# Editing a nanobody against a GntR family transcriptional regulator

The target was a GntR family transcriptional regulator: MLKPDWRDDTPIYRQLQDKIKAAILEGSLQEGEPLPSVRTVAVELGINPLTASKAYQELVAEGLVERQRGLGMFVKEGARHRLLEEERTHFLRVEWPGVLARIRLLGLDPRALLAALPDDGKDKSSDKEDRPSEKEQDG

The starting nanobody, numbered sequentially rather than by an antibody scheme, was: QWQLVESGGGLVQAGGSLRLSCTASGFTVSSEPMGWYRQTAGNEREWVAFIFSGGNIDYADSVKGRFTISRDNAKNTVYLQMNSLKPEDTAVYYCAATDLSRFRKSWGQGTPVTVSS

Modelled complex:
């Protein structure tokens, strides 16, 4: 059984928690869907059962997963919506400032990047820069 | 490389039965969570039935009592027996395996099922 590619800079339980959240967000684990037991996860991933249990406890505390009477663990109704809201907040508070700083470091104008977006049928971008990404830099 | 191939879909009248098969390669169906999903046009895939490596089985409420998931380890195959079919069961049915090392699913190509009224 293959072990996951765990990083050394983050506790394994948090990495497991993040993998499950990503799966819920992208639709790989759907609301109402059963999850494998703590024991199954621990055996299959080659990790301490307490580590797997901690990850599941955190997911329950976040309202993303629930235990149903004698049936096991399930993805909670509303989990994906809750995750989207948390991911938006995280992006705006944590990731966006770094992206914006990089945009400015590269000498790009954030307003010009936004005006170039091809979205919504409102404002069509046509800036044809020779950068690796033909559809402009993000920002 | 994990591959899943579904078969057994088709046209059937309401009240009828159909058995879907999903043959796996690159892994053993007894070692990973296996499931069936279905998708109608314009909608997200919805979970139908799951069988875990330890043999525990779960069904979506909409199919309980009508559908049965099973596996044959010798053939490395998972089945979905669909009985008492209804027009609302019309969908493309997908087999999926959950790679627990990444918590990602491997999907088959899908097999269409049409239930005529």
């Amino acid at each position: 059984m293959l072990k996951p590619d765990w990083r050394d800079d983050t506790p394994i339980y948090r990495q497991l928690q993040d993998k499950i959240k990503a799966a819920i967000l992208e639709g790989s684990l759907q609301e109402g869907e059963p999850l494998p037991s703590v024991r199954t996860v621990a055996v299959e991933l080659g990790i301490n059962p307490l580590t797997a249990s901690k990850a599941y406890q955190e997911l329950v505390a976040e309202g993303l997963v629930e235990r149903q009477r004698g049936l096991g663990m399930f993805v909670k109704e509303g989990a994906r919506h809750r995750l989207l809201e948390e991911e938006r907040t995280h992006f705006l508070r944590v990731e966006w400032p770094g992206v914006l700083a990089r945009i400015r470091l590269l000498g790009l104008d954030p307003r010009a990047l936004l005006a170039a977006l091809p979205d919504d049928g409102k404002d069509k971008s046509s800036d044809k820069e020779d950068r690796p990404s033909e559809k402009e830099q993000d920002g | 490389q994990w591959q899943l191939v579904e078969s057994g879909g088709g046209l059937v009248q309401a009240g009828g039965s159909l058995r879907l098969s999903c043959t796996a390669s690159g892994f053993t169906v007894s070692s990973e969570p296996m499931g069936w999903y279905r998708q109608t046009a314009g909608n997200e895939r919805e979970w139908v039935a799951f069988i875990f490596s330890g043999g525990n089985i779960d069904y979506a409420d909409s199919v309980k009592g009508r559908f049965t998931i099973s596996r044959d380890n010798a053939k490395n195959t998972v089945y979905l027996q669909m009985n008492s079919l209804k027009p609302e069961d019309t969908a493309v049915y997908y087999c999926a395996a959950t790679d627990l090392s990444r918590f990602r699913k491997s999907w088959g190509q899908g097999t269409p099922v049409t239930v005529s009224s």

All structures and outcomes described here were computed predictions, and none was checked by experiment.

## Across the three CDR loops

The first mutant, Ser31→Arg in the binder's CDR1, was predicted to be harmless, ranking about level with the starting design. Neither version could be placed reliably on the target, so there were no contacts to compare, and the edit was not kept.

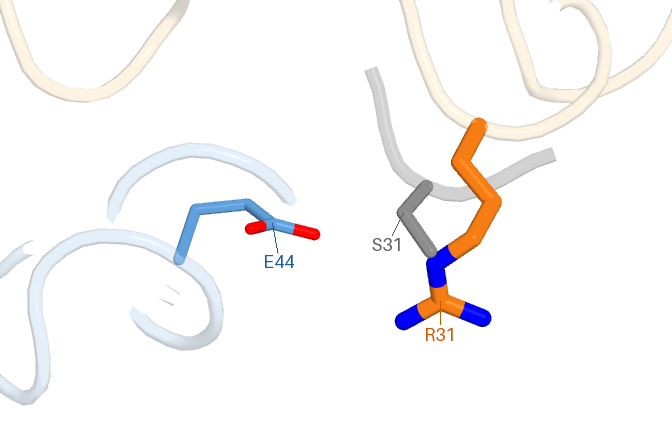
Binder Ser31→Arg is shown with target Glu44, with the old side chain in gray, the new one in orange and the target in blue. In every panel, a dashed line is a polar contact in that particular model; some don't hold up in repeat predictions, and the text doesn't count them.

Phe50→Arg, in CDR2, was predicted to be neutral. With either an aromatic ring or a positive charge here, the binder's placement remained uncertain, so the tie said little about the value of Phe50. The starting design stayed in place.

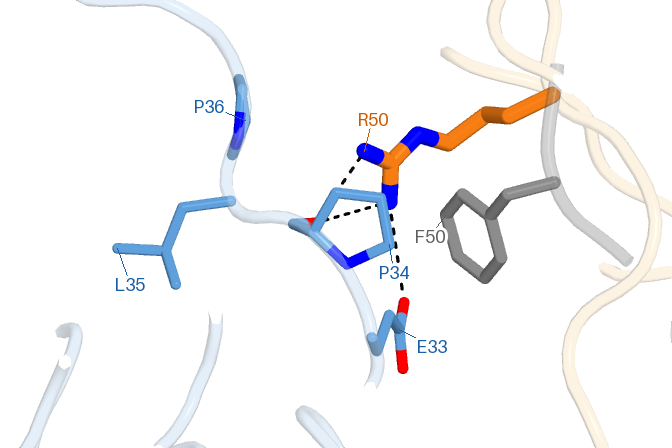
Binder Phe50→Arg is shown with target Glu33, Pro34, Leu35 and Pro36.

In CDR3, Phe103→Arg was predicted to be harmful and was dropped. The edit replaced a hydrophobic ring with a charged group, but without a dependable pose for either version, no contact could explain the decline.

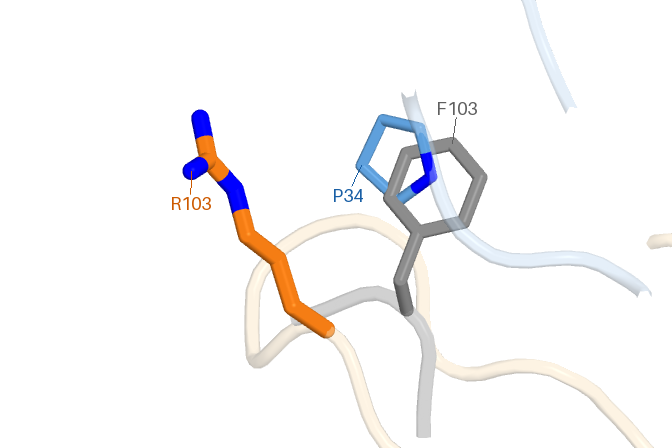
Binder Phe103→Arg is shown with target Pro34, with the old binder laid onto the new pose.

The prediction for Glu32→Tyr, in CDR1, was essentially no change. Exchanging an acid for an aromatic side chain still left the pose unresolved, and the starting sequence remained the best design so far.

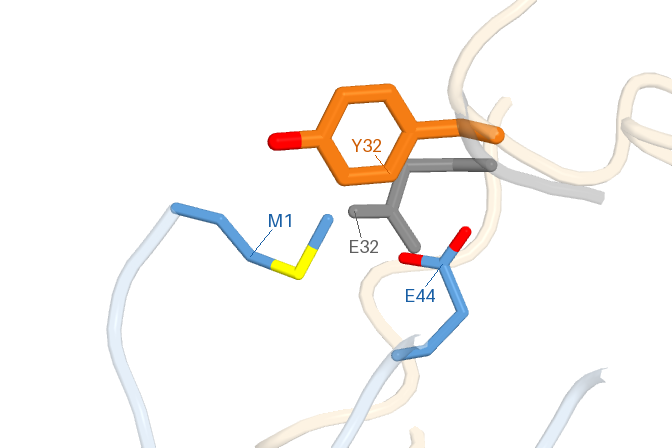
Binder Glu32→Tyr is shown with target Met1 and Glu44.

Asp58→Tyr, in CDR2, was predicted to be helpful, and this mutant became the best design so far. Where the aspartate version had no reliable placement, Tyr58 rested against target Pro34 and Phe74 and hydrogen-bonded to the backbone of target Leu71. Tyrosine probably suited this patch because its ring can cover nonpolar surface while its hydroxyl reaches a polar partner. A short, charged aspartate offers little such surface and is costly to remove from water.

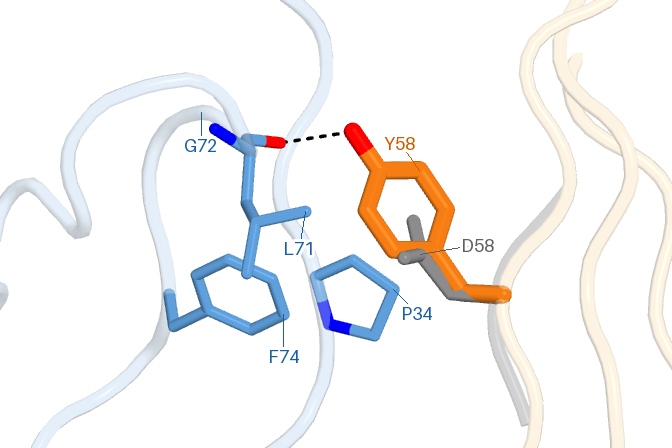
Binder Asp58→Tyr is shown with target Pro34, Leu71, Gly72 and Phe74.

## CDR3 and the surface facing it

Made on the Tyr58 design, Phe103→Pro was predicted to be very harmful. The phenylalanine had nestled against target Leu16, Ile20 and Pro36, whereas the proline mutant had no trustworthy pose. Losing a large ring from this hydrophobic cluster was a likely cause, and proline may also have distorted the loop. With arginine having fared poorly here too, Phe103 was retained.

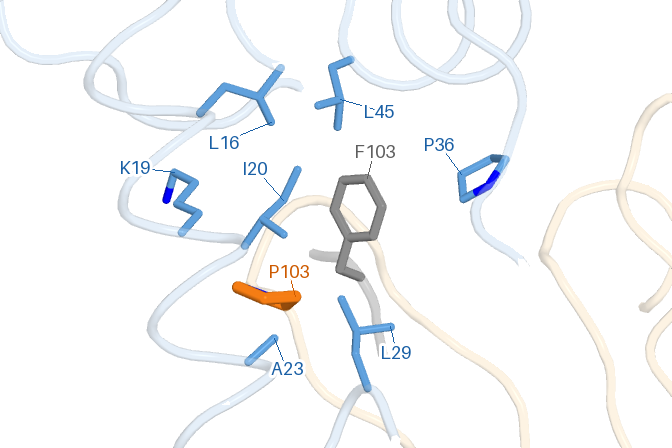
Binder Phe103→Pro is shown with target residues including Leu16, Ile20, Leu29 and Pro36.

Leu100→Phe was predicted to be harmful and was set aside. Leu100 had lain against target Pro36 and Glu44, but with phenylalanine the binder's position became uncertain. Both side chains are hydrophobic, so the difference may have been one of shape, with a rigid ring fitting less well than a smaller, branched chain.

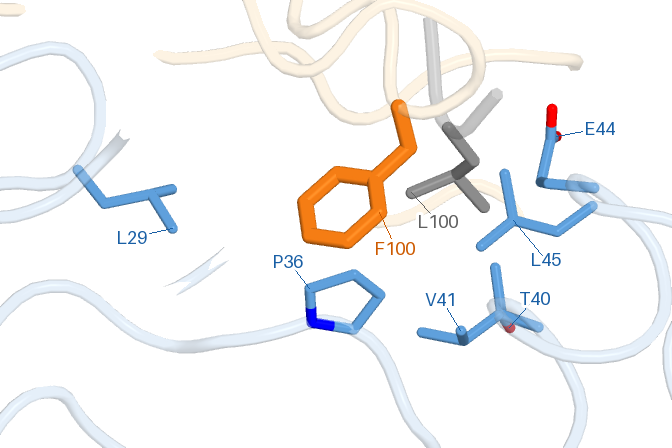
Binder Leu100→Phe is shown with target residues including Pro36, Thr40, Val41 and Glu44.

At the same position, Leu100→Lys also came out as harmful in the prediction. Lysine gave up the contact with target Pro36, lay along target Thr40 and Glu44, and formed a salt bridge with the latter. Binder Glu32 also no longer sat near the like charge of target Glu44. These apparent electrostatic gains were not enough. Together, the two substitutions suggested that leucine's particular fit mattered, and it was kept.

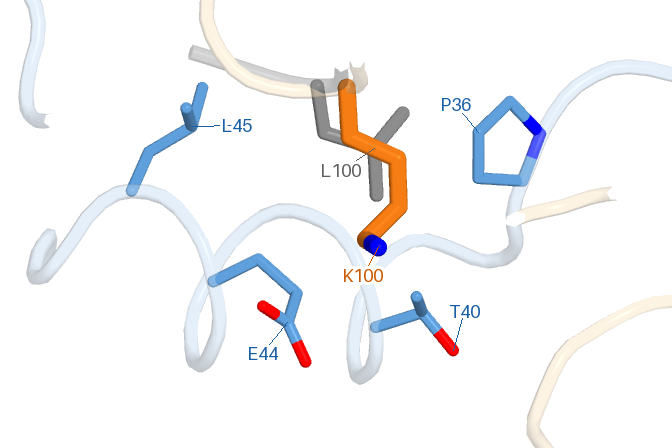
Binder Leu100→Lys is shown with target Pro36, Thr40, Glu44 and Leu45.

A harmful effect was predicted for Lys105→Ile, which was not carried forward. Lys105 had made a salt bridge with target Glu33 and a hydrogen bond to the backbone of target Ser28. An isoleucine side chain can make neither, which may explain why the mutant lacked a well-defined pose.

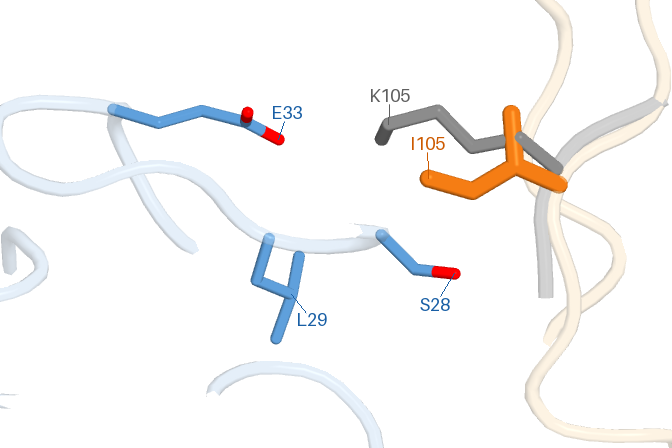
Binder Lys105→Ile is shown with target Ser28, Leu29 and Glu33, with the mutant laid onto the earlier design's pose.

Lys105→Leu was likewise predicted to be harmful. The binder adopted a different pose, in which Leu105 leaned on target Pro34 and the two residues shared a hydrogen bond between their backbones. Neither hydrophobic replacement seemed able to make up for lysine's polar contacts, so the Tyr58 mutant remained the best design so far.

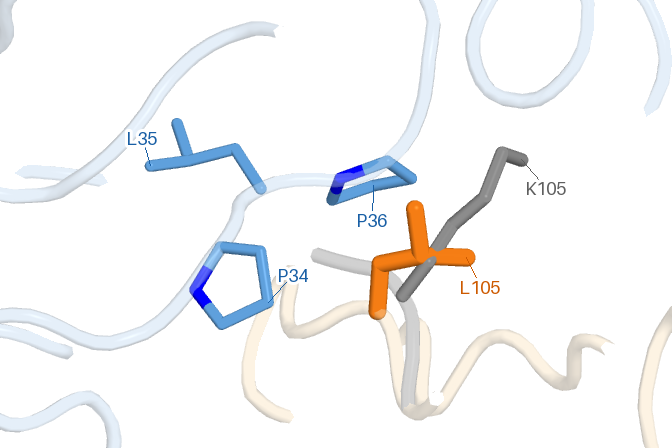
Binder Lys105→Leu is shown with target Pro34, Leu35 and Pro36, with the old binder laid onto the new pose.

## CDR1 and CDR2 near target Thr40 and Glu44

Gly54→Asn, in CDR2, was predicted to be helpful and joined Tyr58 in the best design so far. Glycine had made no consistent contact with the target, while asparagine just grazed target Ser37 and Thr40. A small amide is a plausible neighbor for two hydroxyl-bearing residues, although such light contact did not fully explain the gain.

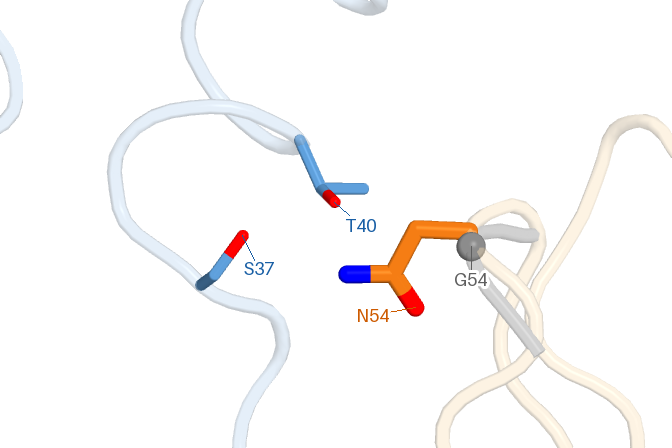
Binder Gly54→Asn is shown with target Ser37 and Thr40.

Against that design, Ser31→Tyr was predicted to be harmless but no improvement, and it was not adopted. Ser31 had only brushed target Glu44. The tyrosine reached target Met1, while binder Trp47 lost its hydrogen bond to the backbone of target Gly32. The gain and loss may have offset each other.

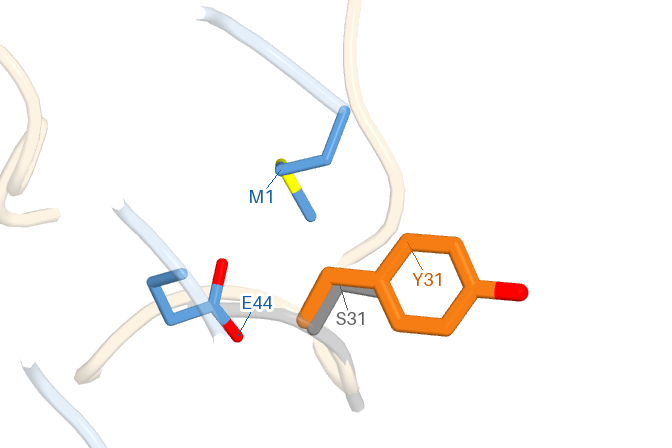
Binder Ser31→Tyr is shown with target Met1 and Glu44.

For Ser53→Lys, the predicted effect was harmful, so serine stayed. It had been in marginal contact with target Thr40 and Glu44. Lysine formed a salt bridge with that glutamate, and binder Glu32 was no longer close to the same acid, but binder Tyr58 lost its packing against target Leu71. The longer side chain may have disturbed how CDR2 sat. As at position 100, a new salt bridge did not ensure a better design.

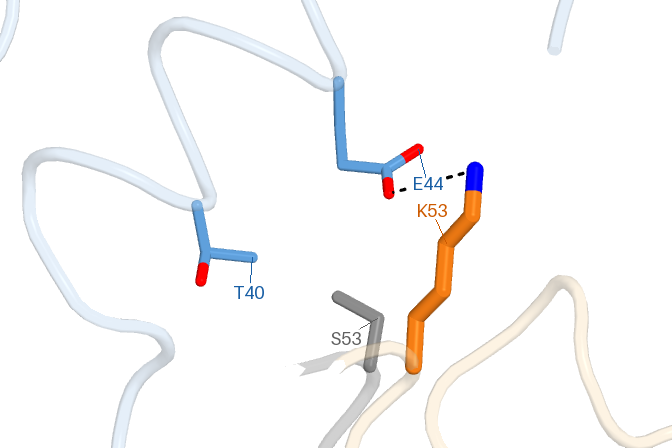
Binder Ser53→Lys is shown with target Thr40 and Glu44.

## The binder loops near target Lys19 and Pro36

Arg102→Thr, in CDR3, was predicted to be helpful and was carried forward in the best design so far. Arginine had found no lasting partner on the target, and threonine itself only skimmed target Lys19. The larger changes involved its neighbors. Binder Ser101 gained contact with target Pro4 and hydrogen-bonded through its own backbone to target Lys19, while binder Phe103 added target Leu29 to its hydrophobic partners.

Some packing was lost, between binder Tyr58 and target Leu71 and between binder Leu100 and target Pro36. One possible reading was that the shorter, uncharged threonine let CDR3 settle more favorably beside the positive target Lys19, outweighing those losses.

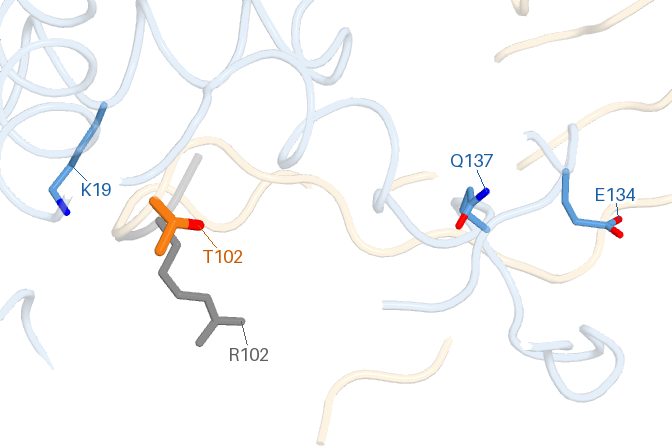
Binder Arg102→Thr is shown with target Lys19, Glu134 and Gln137.

Phe52→Val, in CDR2, was predicted to be strongly harmful and was rejected. The ring had spanned target Pro34, Leu35 and Pro36, whereas valine made no persistent contact. Although still hydrophobic, valine was probably too short to reach this loop. Binder Leu100 regained its contact with target Pro36, but that did not compensate.

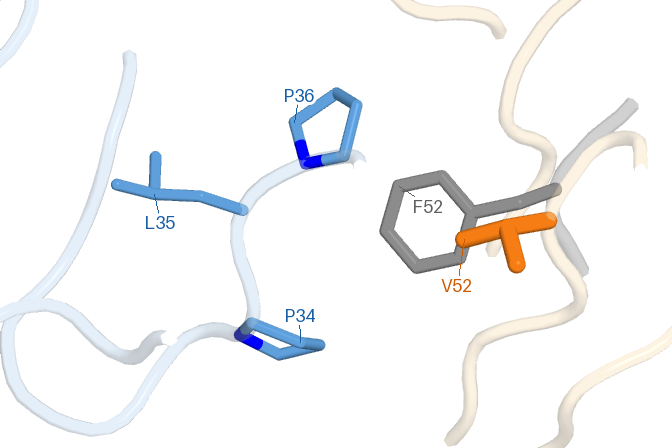
Binder Phe52→Val is shown with target Pro34, Leu35 and Pro36.

## CDR3 beside the target's N-terminus

Ser101→Asn was predicted to be harmless, about equal to the best design so far. Like serine, asparagine sat against target Pro4 and bonded through its backbone to target Lys19. It added a hydrogen bond to the backbone of target Leu2, perhaps worth little near a chain end where water can compete. The edit was not kept.

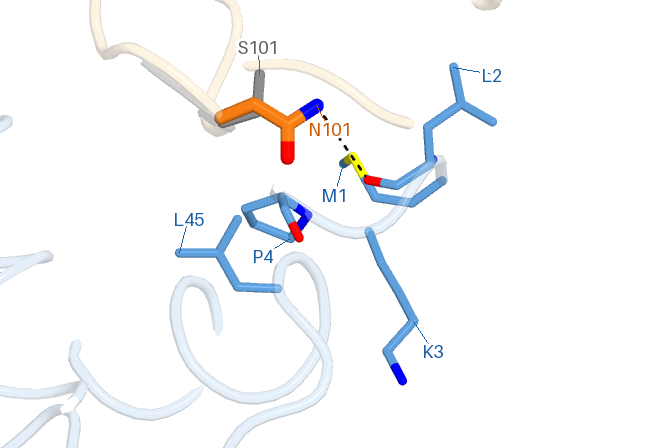
Binder Ser101→Asn is shown with target Met1, Leu2, Lys3, Pro4 and Leu45.

No appreciable change was predicted for Ser101→Thr, and serine again stayed. The contacts with target Pro4 and Lys19 persisted, although binder Trp47 lost its hydrogen bond to the backbone of target Gly32. Position 101 probably tolerated all three small polar residues because its bond to target Lys19 used the backbone they share.

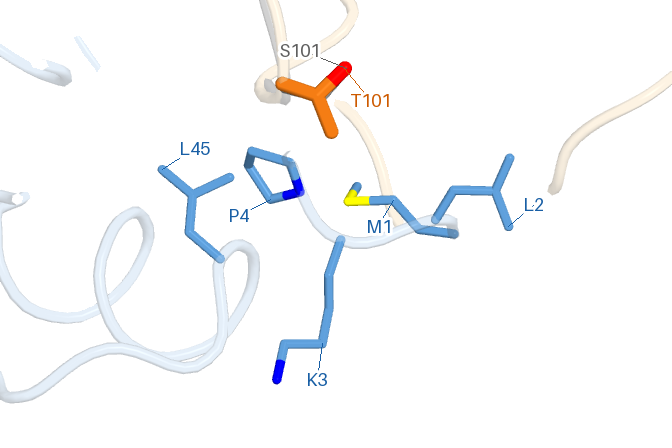
Binder Ser101→Thr is shown with target Met1, Leu2, Lys3, Pro4 and Leu45.

## The interface as a whole

The best design overall carried Gly54→Asn + Asp58→Tyr + Arg102→Thr. It ranked far above the start, and its interface was predicted with moderate confidence.

Its sequence was: QWQLVESGGGLVQAGGSLRLSCTASGFTVSSEPMGWYRQTAGNEREWVAFIFSNGNIYYADSVKGRFTISRDNAKNTVYLQMNSLKPEDTAVYYCAATDLSTFRKSWGQGTPVTVSS

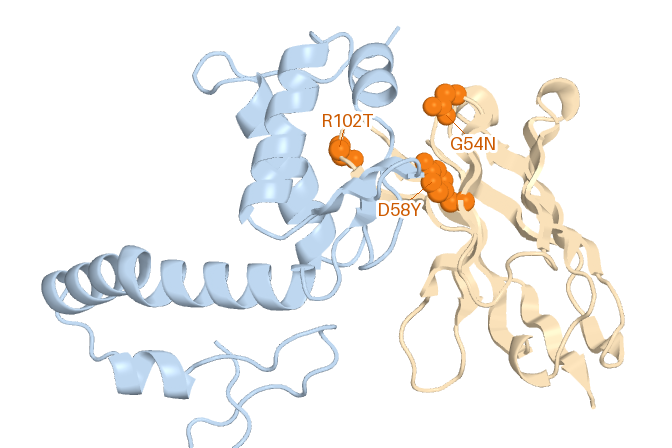
The whole final complex is shown with the target in pale blue, the binder in pale orange and binder Asn54, Tyr58 and Thr102 as orange spheres.

The predictions favored a binder that covered the target loop from Gly32 to Pro36 with aromatic side chains. Binder Trp47, Phe50, Phe52 and Tyr58 all met target Pro34, and Tyr58 extended to target Phe74 and the Leu71 backbone. The framework took part as well, with binder Tyr37, Arg45 and Trp47 engaging target Gln30, though these positions were never edited.

In CDR3, the predictions favored phenylalanine at 103 against target Leu16, Ile20, Leu29 and Pro36, leucine at 100 beside target Glu44, and lysine at 105 for target Glu33 and Ser28. Binder Arg104, also unedited, formed a salt bridge with target Glu26. Small polar side chains suited binder positions 101 and 102, as well as 53 and 54, which in the final model hydrogen-bonded to target Glu44 and Thr40 respectively.

The predictions argued against removing the rings at binder positions 52 and 103, putting a ring at 100, making 105 hydrophobic, or pairing target Glu44 with a lysine at 53 or 100. Against this target, they favored preserving the aromatic packing and existing charge pairs, with compact polar residues around them.